Q: What are the target and the starting design?

A: The target is a bacterial protein containing a co-chaperone DjlA N-terminal domain: MFGRFRKSAAPREPTGGERLEAAVRNALPDADTETIHVVTAMAGLLAAVAYADRTFSDAELARVRQELGRIHGMTSAGLDAICSVLEQHLVEFSTLEIPRCCRTLLDLADRELRVEILEALVALGAADGSLSTPETNVLRLVTKSLGLSQQDYNEAQRHYRERIAAIPKND

The starting design is a 65-residue minibinder: MSRRLRDDPRFQRVLRALADLLERYQRRRRRRRRRRGEPIPAPVDYSLADLERALDQYVREFYGL

This is the structural model for those sequences.
């Protein structure tokens, strides 16, 4: 049972994207609506890549469910409640926030800017070395959702590697 | 727990990337409007502190920091 039944009895909560937009609007009081929406979408995607390790895949959620089920005293109702909260975050992350940010950028950013955004996201994810599996999963979803190709993603990775190769190494 | 996000290198990379992308967006917007003969909007006045505050609450709430 999803938390929808419980949420329908309470005041509607703003989505993460709606809260971010409100904060951006407050931070940029003289910006027009297009600028607010673009900045909000860029910030949402940057955060999604930077904190990719803070989200669950379906397999990770299933694993967490198995581990929680081993706790002494855990009831079936308690397990369902905890997993429903975690699953809601996964659904919001993968189905609403990333596609919503990407739809905004499809509408308001030309292809060249969308490629530059992808390059920035790759650079952000690779800053500590190689891209992790969670980061790669987010980046592939974003590439597709921005209307870009696998070749665009491969080029973004190559361009990043060329930039850091130009920096002196201390072996 | 008491660690400020503004001191977190990961968060600082997000802020820098956002500021850079905003500048790129504004340049492209100016070029497009110039080509179309449209009025060029004034540059958006912002500070990194304002962007930091906007992102801080979102990251803490949404990503559990």
């Amino acid at each position: 049972m999803f938390g929808r039944f419980r949420k329908s009895a309470a005041p509607r909560e703003p989505t993460g994207g709606e809260r971010l937009e409100a904060a951006v609007r407050n931070a940029l009081p003289d910006a027009d609506t297009e600028t607010i929406h673009v900045v909000t979408a860029m910030a949402g995607l940057l955060a999604a890549v930077a904190y990719a390790d803070r989200t669950f895949s379906d397999a990770e959620l299933a694993r967490v469910r198995q581990e929680l089920g081993r706790i002494h005293g855990m009831t079936s109702a308690g397990l369902d409640a905890i997993c429903s909260v975690l699953e809601q975050h996964l659904v919001e992350f993968s189905t609403l926030e990333i596609p919503r940010c990407c739809r905004t950028l499809l509408d308001l950013a030309d292809r060249e800017l969308r490629v530059e955004i992808l390059e920035a996201l790759v650079a952000l994810g690779a800053a500590d070395g190689s891209l992790s599996t969670p980061e790669t999963n987010v980046l592939r979803l974003v590439t597709k959702s921005l209307g870009l190709s696998q070749q665009d993603y491969n080029e973004a990775q190559r361009h990043y590697r060329e930039r850091i190769a130009a920096i002196p190494k201390n072996d | 727990m008491s660690r400020r996000l503004r001191d977190d290198p990961r968060f600082q990379r997000v802020l820098r990337a956002l500021a850079d992308l905003l500048e790129r967006y504004q340049r492209r917007r100016r070029r497009r409007r110039r080509r179309r003969g449209e009025p060029i909007p004034a540059p958006v006045d912002y500070s990194l502190a304002d962007l930091e505050r906007a992102l801080d609450q979102y990251v803490r709430e949404f990503y559990g920091l």

Q: How does it sit on the target?

A: Every structure and binding outcome here is computed rather than measured. The binder has two helices joined by a loop. The first lays Val14, Leu18 and Leu21 against a nonpolar target surface around Met42 and Leu46, with arginines reaching the acidic residues nearby. The loop passes target Leu28 and Ala31, and the second helix brings Tyr58, Phe62 and Tyr63 to the region around target Gly16, Ala47 and Tyr51.

Q: Taking this as the template, what's the binding verdict on the first step, Arg28His/Phe62Met?

A: Favorable: stronger predicted binding. In the first helix, Arg28 forms salt bridges with target Asp110, Glu112 and Glu116. Histidine gives these up, but stays against Glu112 and Leu113 and hydrogen-bonds to Glu116. In the second helix, Met62 only grazes target Gly16 and Glu97, where phenylalanine rests. A compact polar ring may suit the acidic patch, though neither change can be credited alone. Both enter the template.

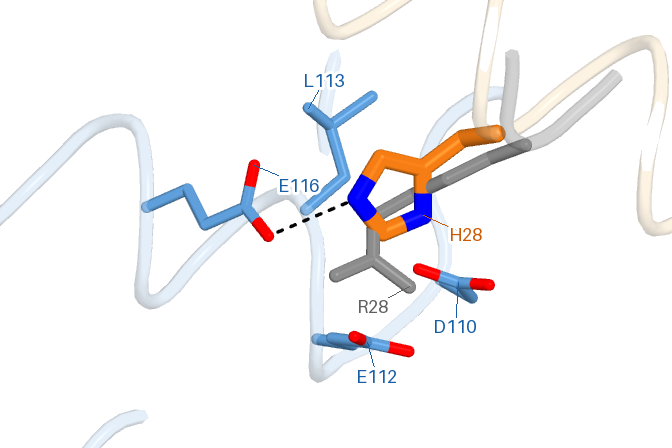
Arg28His beside target Asp110, Glu112, Leu113 and Glu116, with the old side chain gray, the new one orange and target residues blue. These views use one predicted model apiece and draw its polar contacts as dashes; only those that persist from model to model count as bonds in the text.

Q: Does Arg32Phe/Leu51Val help or hurt?

A: It hurts badly in the prediction. Arg32, late in the first helix, pairs with target Glu34, while phenylalanine has no charge to offer and finds no stable partner. In the second helix, the shorter Val51 hardly reaches target Ala27, which leucine lies against. Either loss could matter, and the template stays.

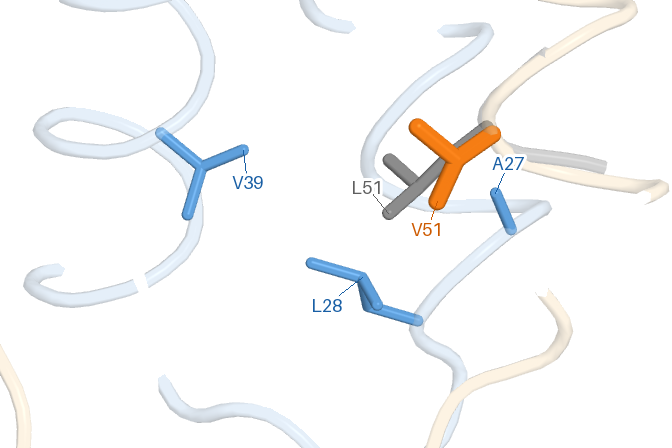
Leu51Val with target Ala27, Leu28 and Val39.

Q: With Leu22Tyr/His28Ile, is binding tightened or loosened?

A: Loosened, by the look of the model. Tyr22, in the first helix, keeps leucine's contact with target Val39 and adds Thr35. Ile28 still meets target Glu112 and Leu113 but cannot hydrogen-bond to Glu116. A nonpolar side chain plausibly suits that acidic patch less well, though the bulkier tyrosine may contribute. Neither is kept.

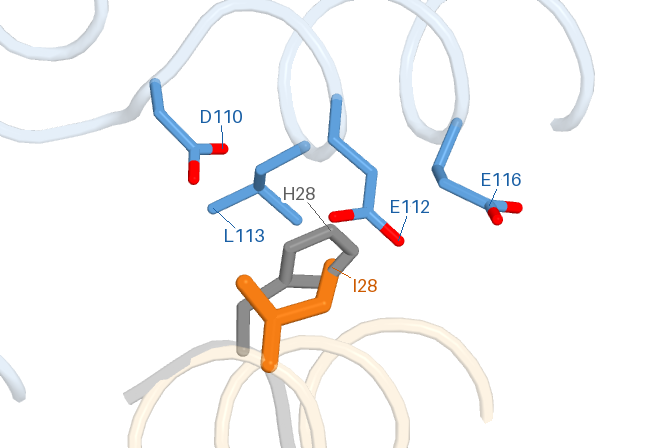
His28Ile with target Asp110, Glu112, Leu113 and Glu116.

Q: Does Phe11Arg/Tyr58Phe weaken binding?

A: Yes, predicted binding falls sharply. Position 11, in the first helix, only brushes target Tyr51 with either side chain. Without its hydroxyl, the ring at 58 keeps target Leu20, Gly44 and Ala47 and trades Gly16 for Phe93. The binder's Val44 also leaves target Leu28 and Ala31. These shifts don't clearly explain so large a drop, and the pair is set aside.

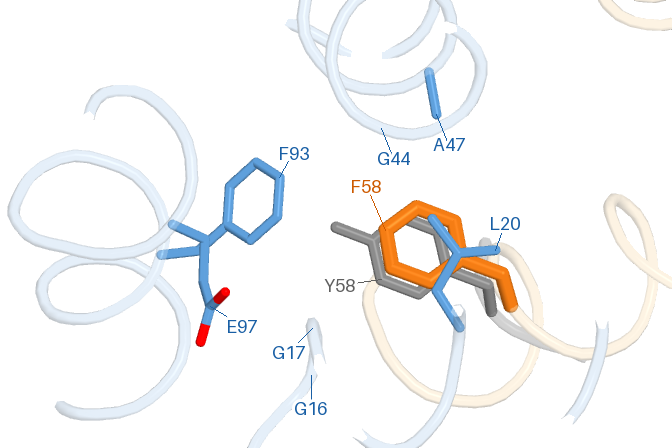
Tyr58Phe with target Gly16, Leu20, Gly44, Ala47 and Phe93.

Q: What's the verdict on Leu51Phe/Tyr58Phe?

A: Unfavorable: weaker computed binding. Phe51 keeps target Ala27 and extends to Val39, while Phe58 holds Gly16, Leu20 and Ala47 but loses Gly44. Both steps containing Phe58 fall back, which casts suspicion on it without isolating it. The template is unchanged.

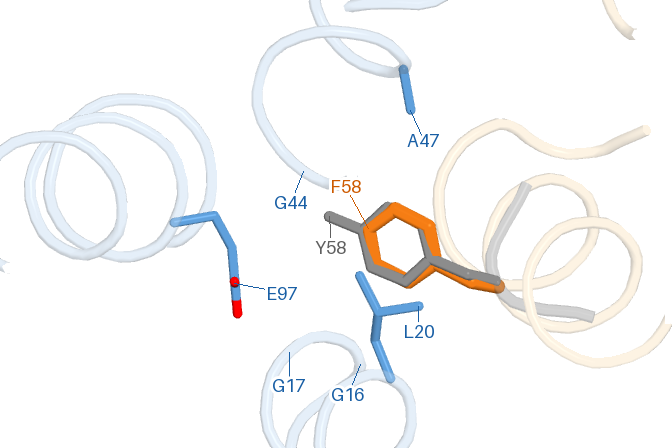
Tyr58Phe with target Gly16, Leu20, Gly44 and Ala47.

Q: Does Leu21Tyr/Tyr58Ala help or hurt?

A: It is predicted to hurt greatly. In the template, Leu21 sits among target Met42, Leu46, Ile117 and Ala120, and Tyr58 covers the patch around Gly44. The variant cannot be placed reliably, so its contacts are unknown. Tyrosine might crowd the first site and alanine leave the second empty, but that is inference. Both are discarded.

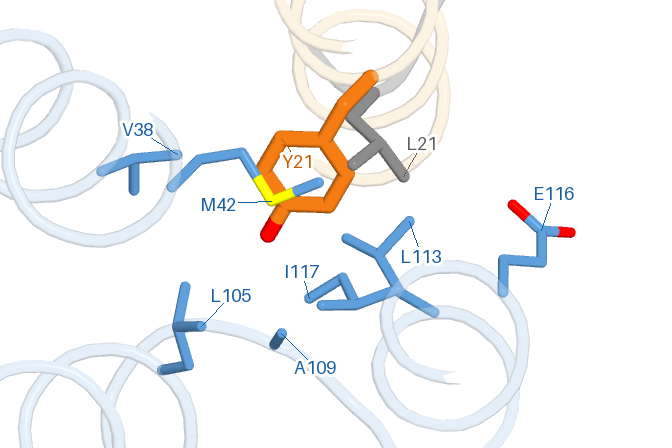
Leu21Tyr with target Val38, Met42, Leu113, Glu116 and Ile117.

Q: With Arg24His/Tyr63Trp, is binding tightened or loosened?

A: Much loosened, as modelled. In the first helix, His24 loses arginine's salt bridge to target Glu116, and the binder's His28 lets go of that glutamate too. At the end of the second helix, Trp63 keeps most of tyrosine's neighbors but exchanges target Arg54 for Ala48. Leaving Glu116 unpartnered is one plausible cost, and the larger ring another. The template stands.

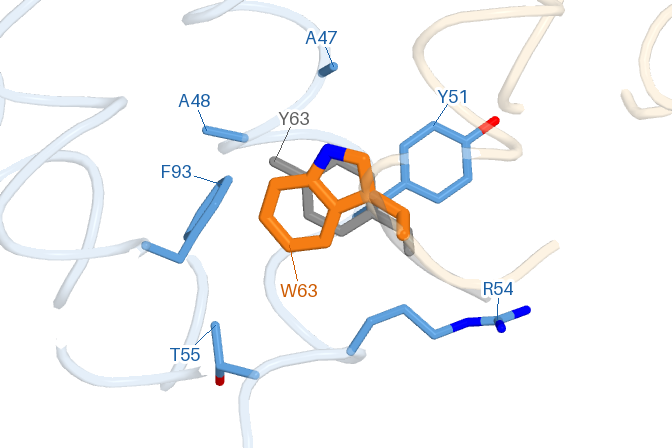
Tyr63Trp with target Ala47, Ala48, Tyr51, Arg54, Thr55 and Phe93.

Q: Does Ala17Val/Arg31Phe weaken binding?

A: No, predicted binding looks unaffected. Both sit in the first helix. Val17 touches target Leu46 just as alanine does, and Phe31 drops arginine's salt bridge with target Glu112 without finding another partner. That bridge appears dispensable, but with no clear gain the pair isn't adopted.

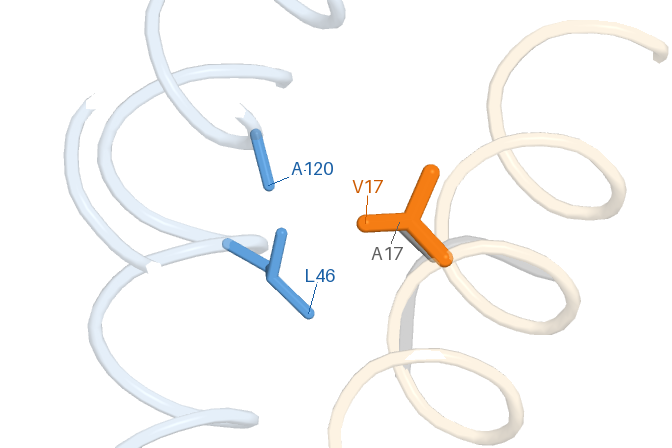
Ala17Val with target Leu46 and Ala120.

Q: What's the verdict on Val14Ala/Arg31Ala?

A: Favorable: binding is expected to strengthen. Ala14 keeps target Leu124 but no longer reaches Leu46, and Ala31 gives up the Glu112 bridge. Nearby, the binder's Asp8 gains a hydrogen bond to target Tyr51, while its Arg10 loses one to the backbone of target Ala50. Alanine favors helices, and a smaller residue may let this one settle differently, but the contacts alone don't explain the gain. Both join the template.

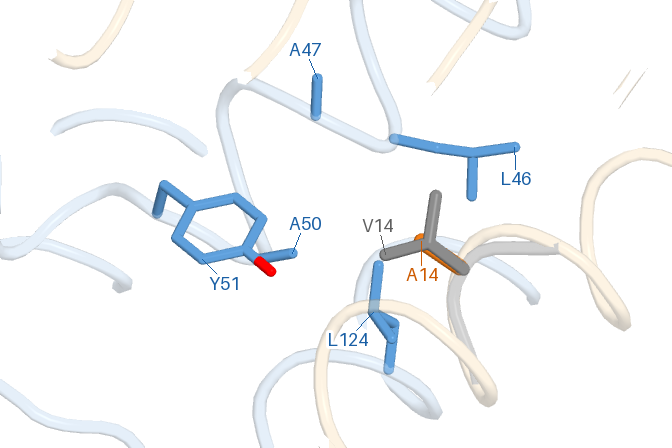
Val14Ala with target Leu46, Ala50, Tyr51 and Leu124.

Q: Does Leu18Ile/Val44Trp help or hurt?

A: It hurts heavily, according to the model. Ile18, which branches closer to the backbone than leucine, keeps target Ala43 and Leu46 but misses Met42. In the loop, Trp44 keeps target Ala31 and moves from Leu28 to Thr35. The binder's Arg32 also loses its bridge to target Glu34. Both side chains remain hydrophobic, so shape may be the issue. Neither carries forward.

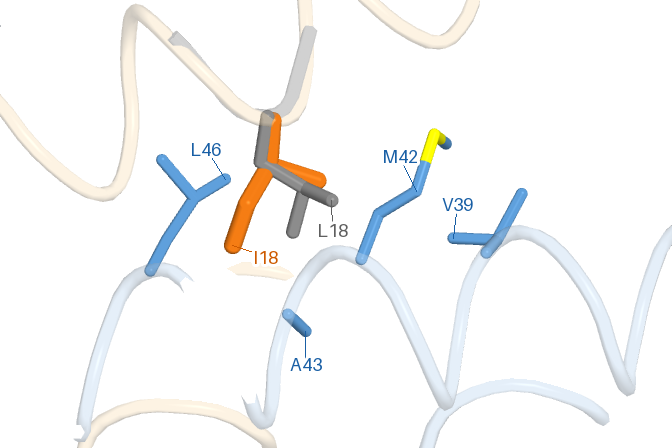
Leu18Ile with target Val39, Met42, Ala43 and Leu46.

Q: With Leu18Met/Leu51Asn, is binding tightened or loosened?

A: Greatly loosened, going by the prediction. Met18 also misses target Met42. Asn51 leaves target Ala27 and only skims Leu28 and Val39, a greasy setting that offers a polar amide little. The binder's Val44 loses its hold as well, and the template stays.

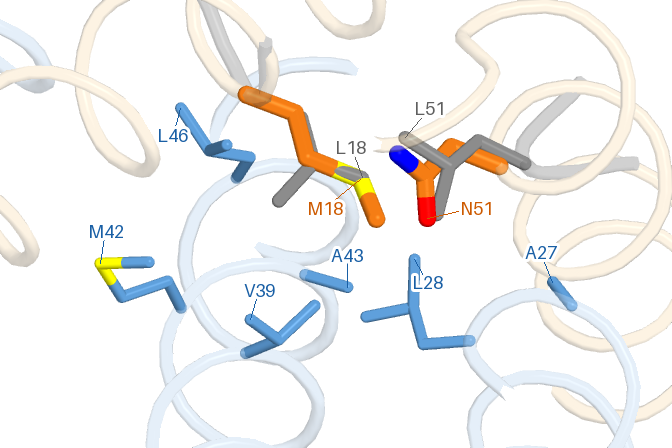
Leu18Met/Leu51Asn with target Ala27, Leu28, Val39, Met42, Ala43 and Leu46.

Q: Does Arg13Asn/Leu18Ala weaken binding?

A: Yes, in the model it does. In the first helix, the short, neutral Asn13 loses arginine's salt bridge to target Asp128 and most of its contact with Ala127. Ala18 retains only a faint touch on target Leu46. Every replacement of Leu18 so far loses Met42, suggesting that leucine's shape fits best, although each comes with another change. This pair is dropped.

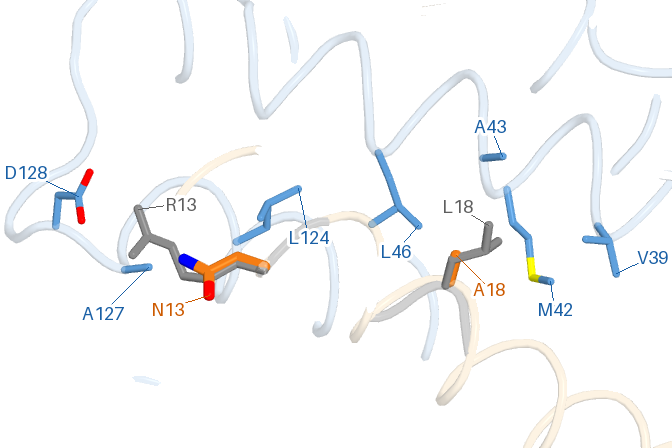
Arg13Asn/Leu18Ala with target Met42, Ala43, Leu46, Ala127 and Asp128.

Q: What's the verdict on Tyr25Phe/Tyr58Leu?

A: Indifferent: no real change in predicted binding. In the first helix, Phe25 loses tyrosine's hydrogen bonds to target Glu34 and Thr35 but still lies against Glu34, Val38 and Leu113. Leu58 keeps target Leu20 and Gly44, swapping Gly16 and Ala47 for Thr40 and Ala43. Nonpolar coverage may be enough at both sites, unless the effects cancel. The template keeps its tyrosines.

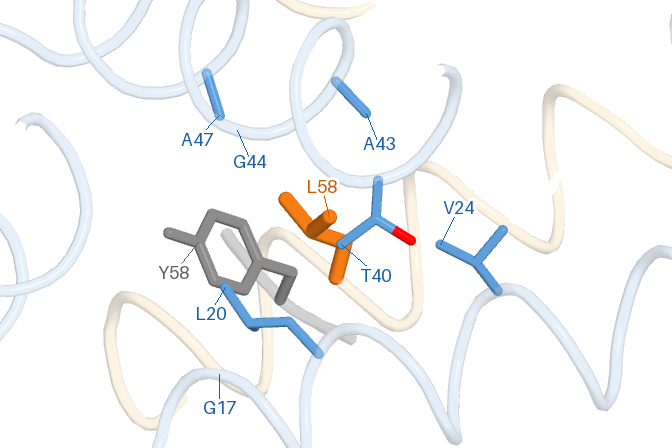
Tyr58Leu with target Leu20, Thr40, Ala43, Gly44 and Ala47.

Q: Does Phe11Trp/Val44Gly help or hurt?

A: It is expected to hurt a great deal. In this template, the backbone of Phe11 hydrogen-bonds to target Tyr51, whereas Trp11 makes only glancing contact. Gly44 has no side chain to cover target Leu28 and Ala31, merely brushes Asp30, and may make the loop floppier. Neither is retained.

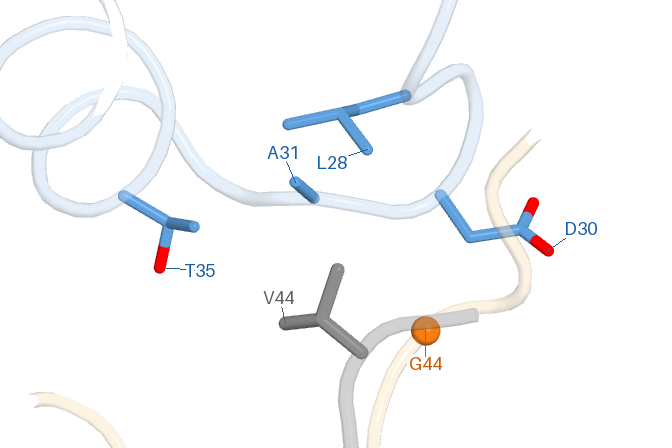
Val44Gly with target Leu28, Asp30, Ala31 and Thr35.

Q: With Glu61Asp/Leu65Gly, is binding tightened or loosened?

A: Seemingly neither, as computed. In the second helix, Asp61 preserves glutamate's salt bridge with target Arg19. At the binder's tail, Gly65 gives up leucine's contact with target Tyr51 and scarcely meets Arg54, while the binder's Gln57 gains a hydrogen bond to the backbone of target Arg19. The terminal leucine seems to contribute little, and the template stays.

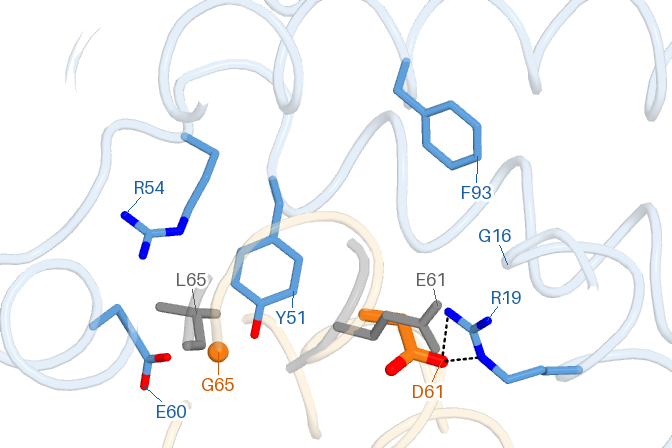
Glu61Asp/Leu65Gly with target Arg19, Tyr51 and Arg54.

Q: Does Leu5Asp/Leu55Gly weaken binding?

A: Yes, the predicted loss is large. Leu5, just before the first helix, lightly touches target Tyr51, and Leu55, in the second, lightly touches target Ala43 and Ala47. Neither replacement holds any contact. The binder's Asp8 and Val44 lose their partners too. Such small direct losses hint at damage to the binder's own fold, since glycine destabilizes helices and these leucines may support its core. The pair is rejected.

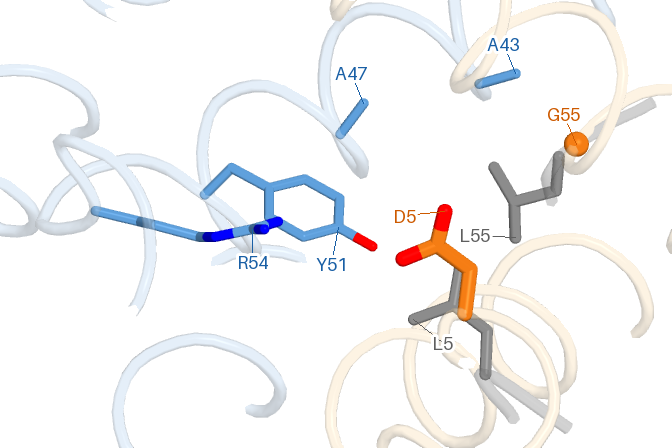
Leu5Asp/Leu55Gly with target Ala43, Ala47, Tyr51 and Arg54.

Q: What's the verdict on Met1Pro/Glu61Phe?

A: Favorable: stronger modelled binding. The binder's first residue makes no lasting contact either way. Phe61 gives up the salt bridge to target Arg19 and instead lies against Gly16, Arg19, Ala59 and Glu60, with a backbone hydrogen bond to Ser57. A broad ring can bury more surface than an exposed ion pair, making it the likelier cause, though it isn't tested alone. Both enter the template.

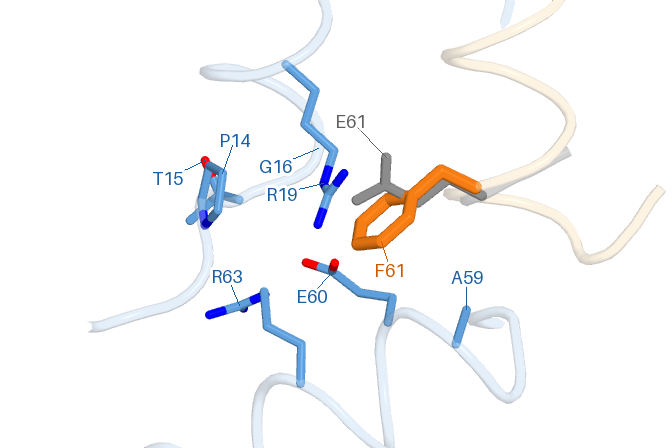
Glu61Phe with target Gly16, Arg19, Ala59 and Glu60.

Q: Does Val44Met/Tyr58Leu help or hurt?

A: It hurts, in the prediction. Met44 keeps target Ala31 but shifts from Leu28 to Thr35. Leu58 again loses target Gly16 and Ala47 while picking up Ala43, and the binder's Tyr63 loses its backbone hydrogen bond to target Arg54. Leu58 is tolerated alongside Phe25, so methionine is the more natural suspect, but the template differs between those steps. Neither is kept.

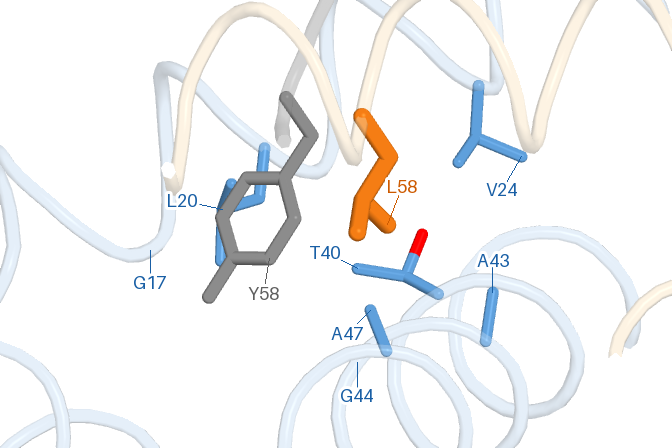
Tyr58Leu with target Leu20, Ala43, Gly44 and Ala47.

Q: Which design comes out best overall?

A: The one carrying Met1Pro/Val14Ala/Arg28His/Arg31Ala/Glu61Phe/Phe62Met. It has a confidently modelled interface and is predicted to bind far better than the start: PSRRLRDDPRFQRALRALADLLERYQRHRRARRRRRGEPIPAPVDYSLADLERALDQYVRFMYGL

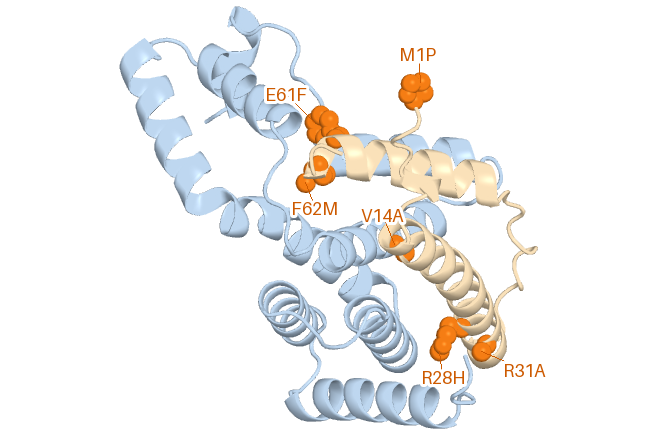
The whole final complex, with the target pale blue, the binder pale orange and side chains that differ from the start as orange spheres.

Q: So what does this target want from a binder?

A: Since the changes come in pairs, each preference is an inference. The predictions favor leucines at binder positions 18 and 21 against the nonpolar surface around target Met42, with a small residue sufficient at 14. Along the acidic edge, they favor Arg24 and His28 facing target Glu116, and Arg32 facing Glu34, while position 31 needs no charge. They also favor a compact valine at 44, leucines at 51 and 55, tyrosines at 58 and 63, and an aromatic ring at 61 beside target Arg19.

They disfavor reshaping Leu18, putting glycine or a larger residue at 44, making 51 polar, placing glycine in the second helix, and leaving target Glu116 without a partner.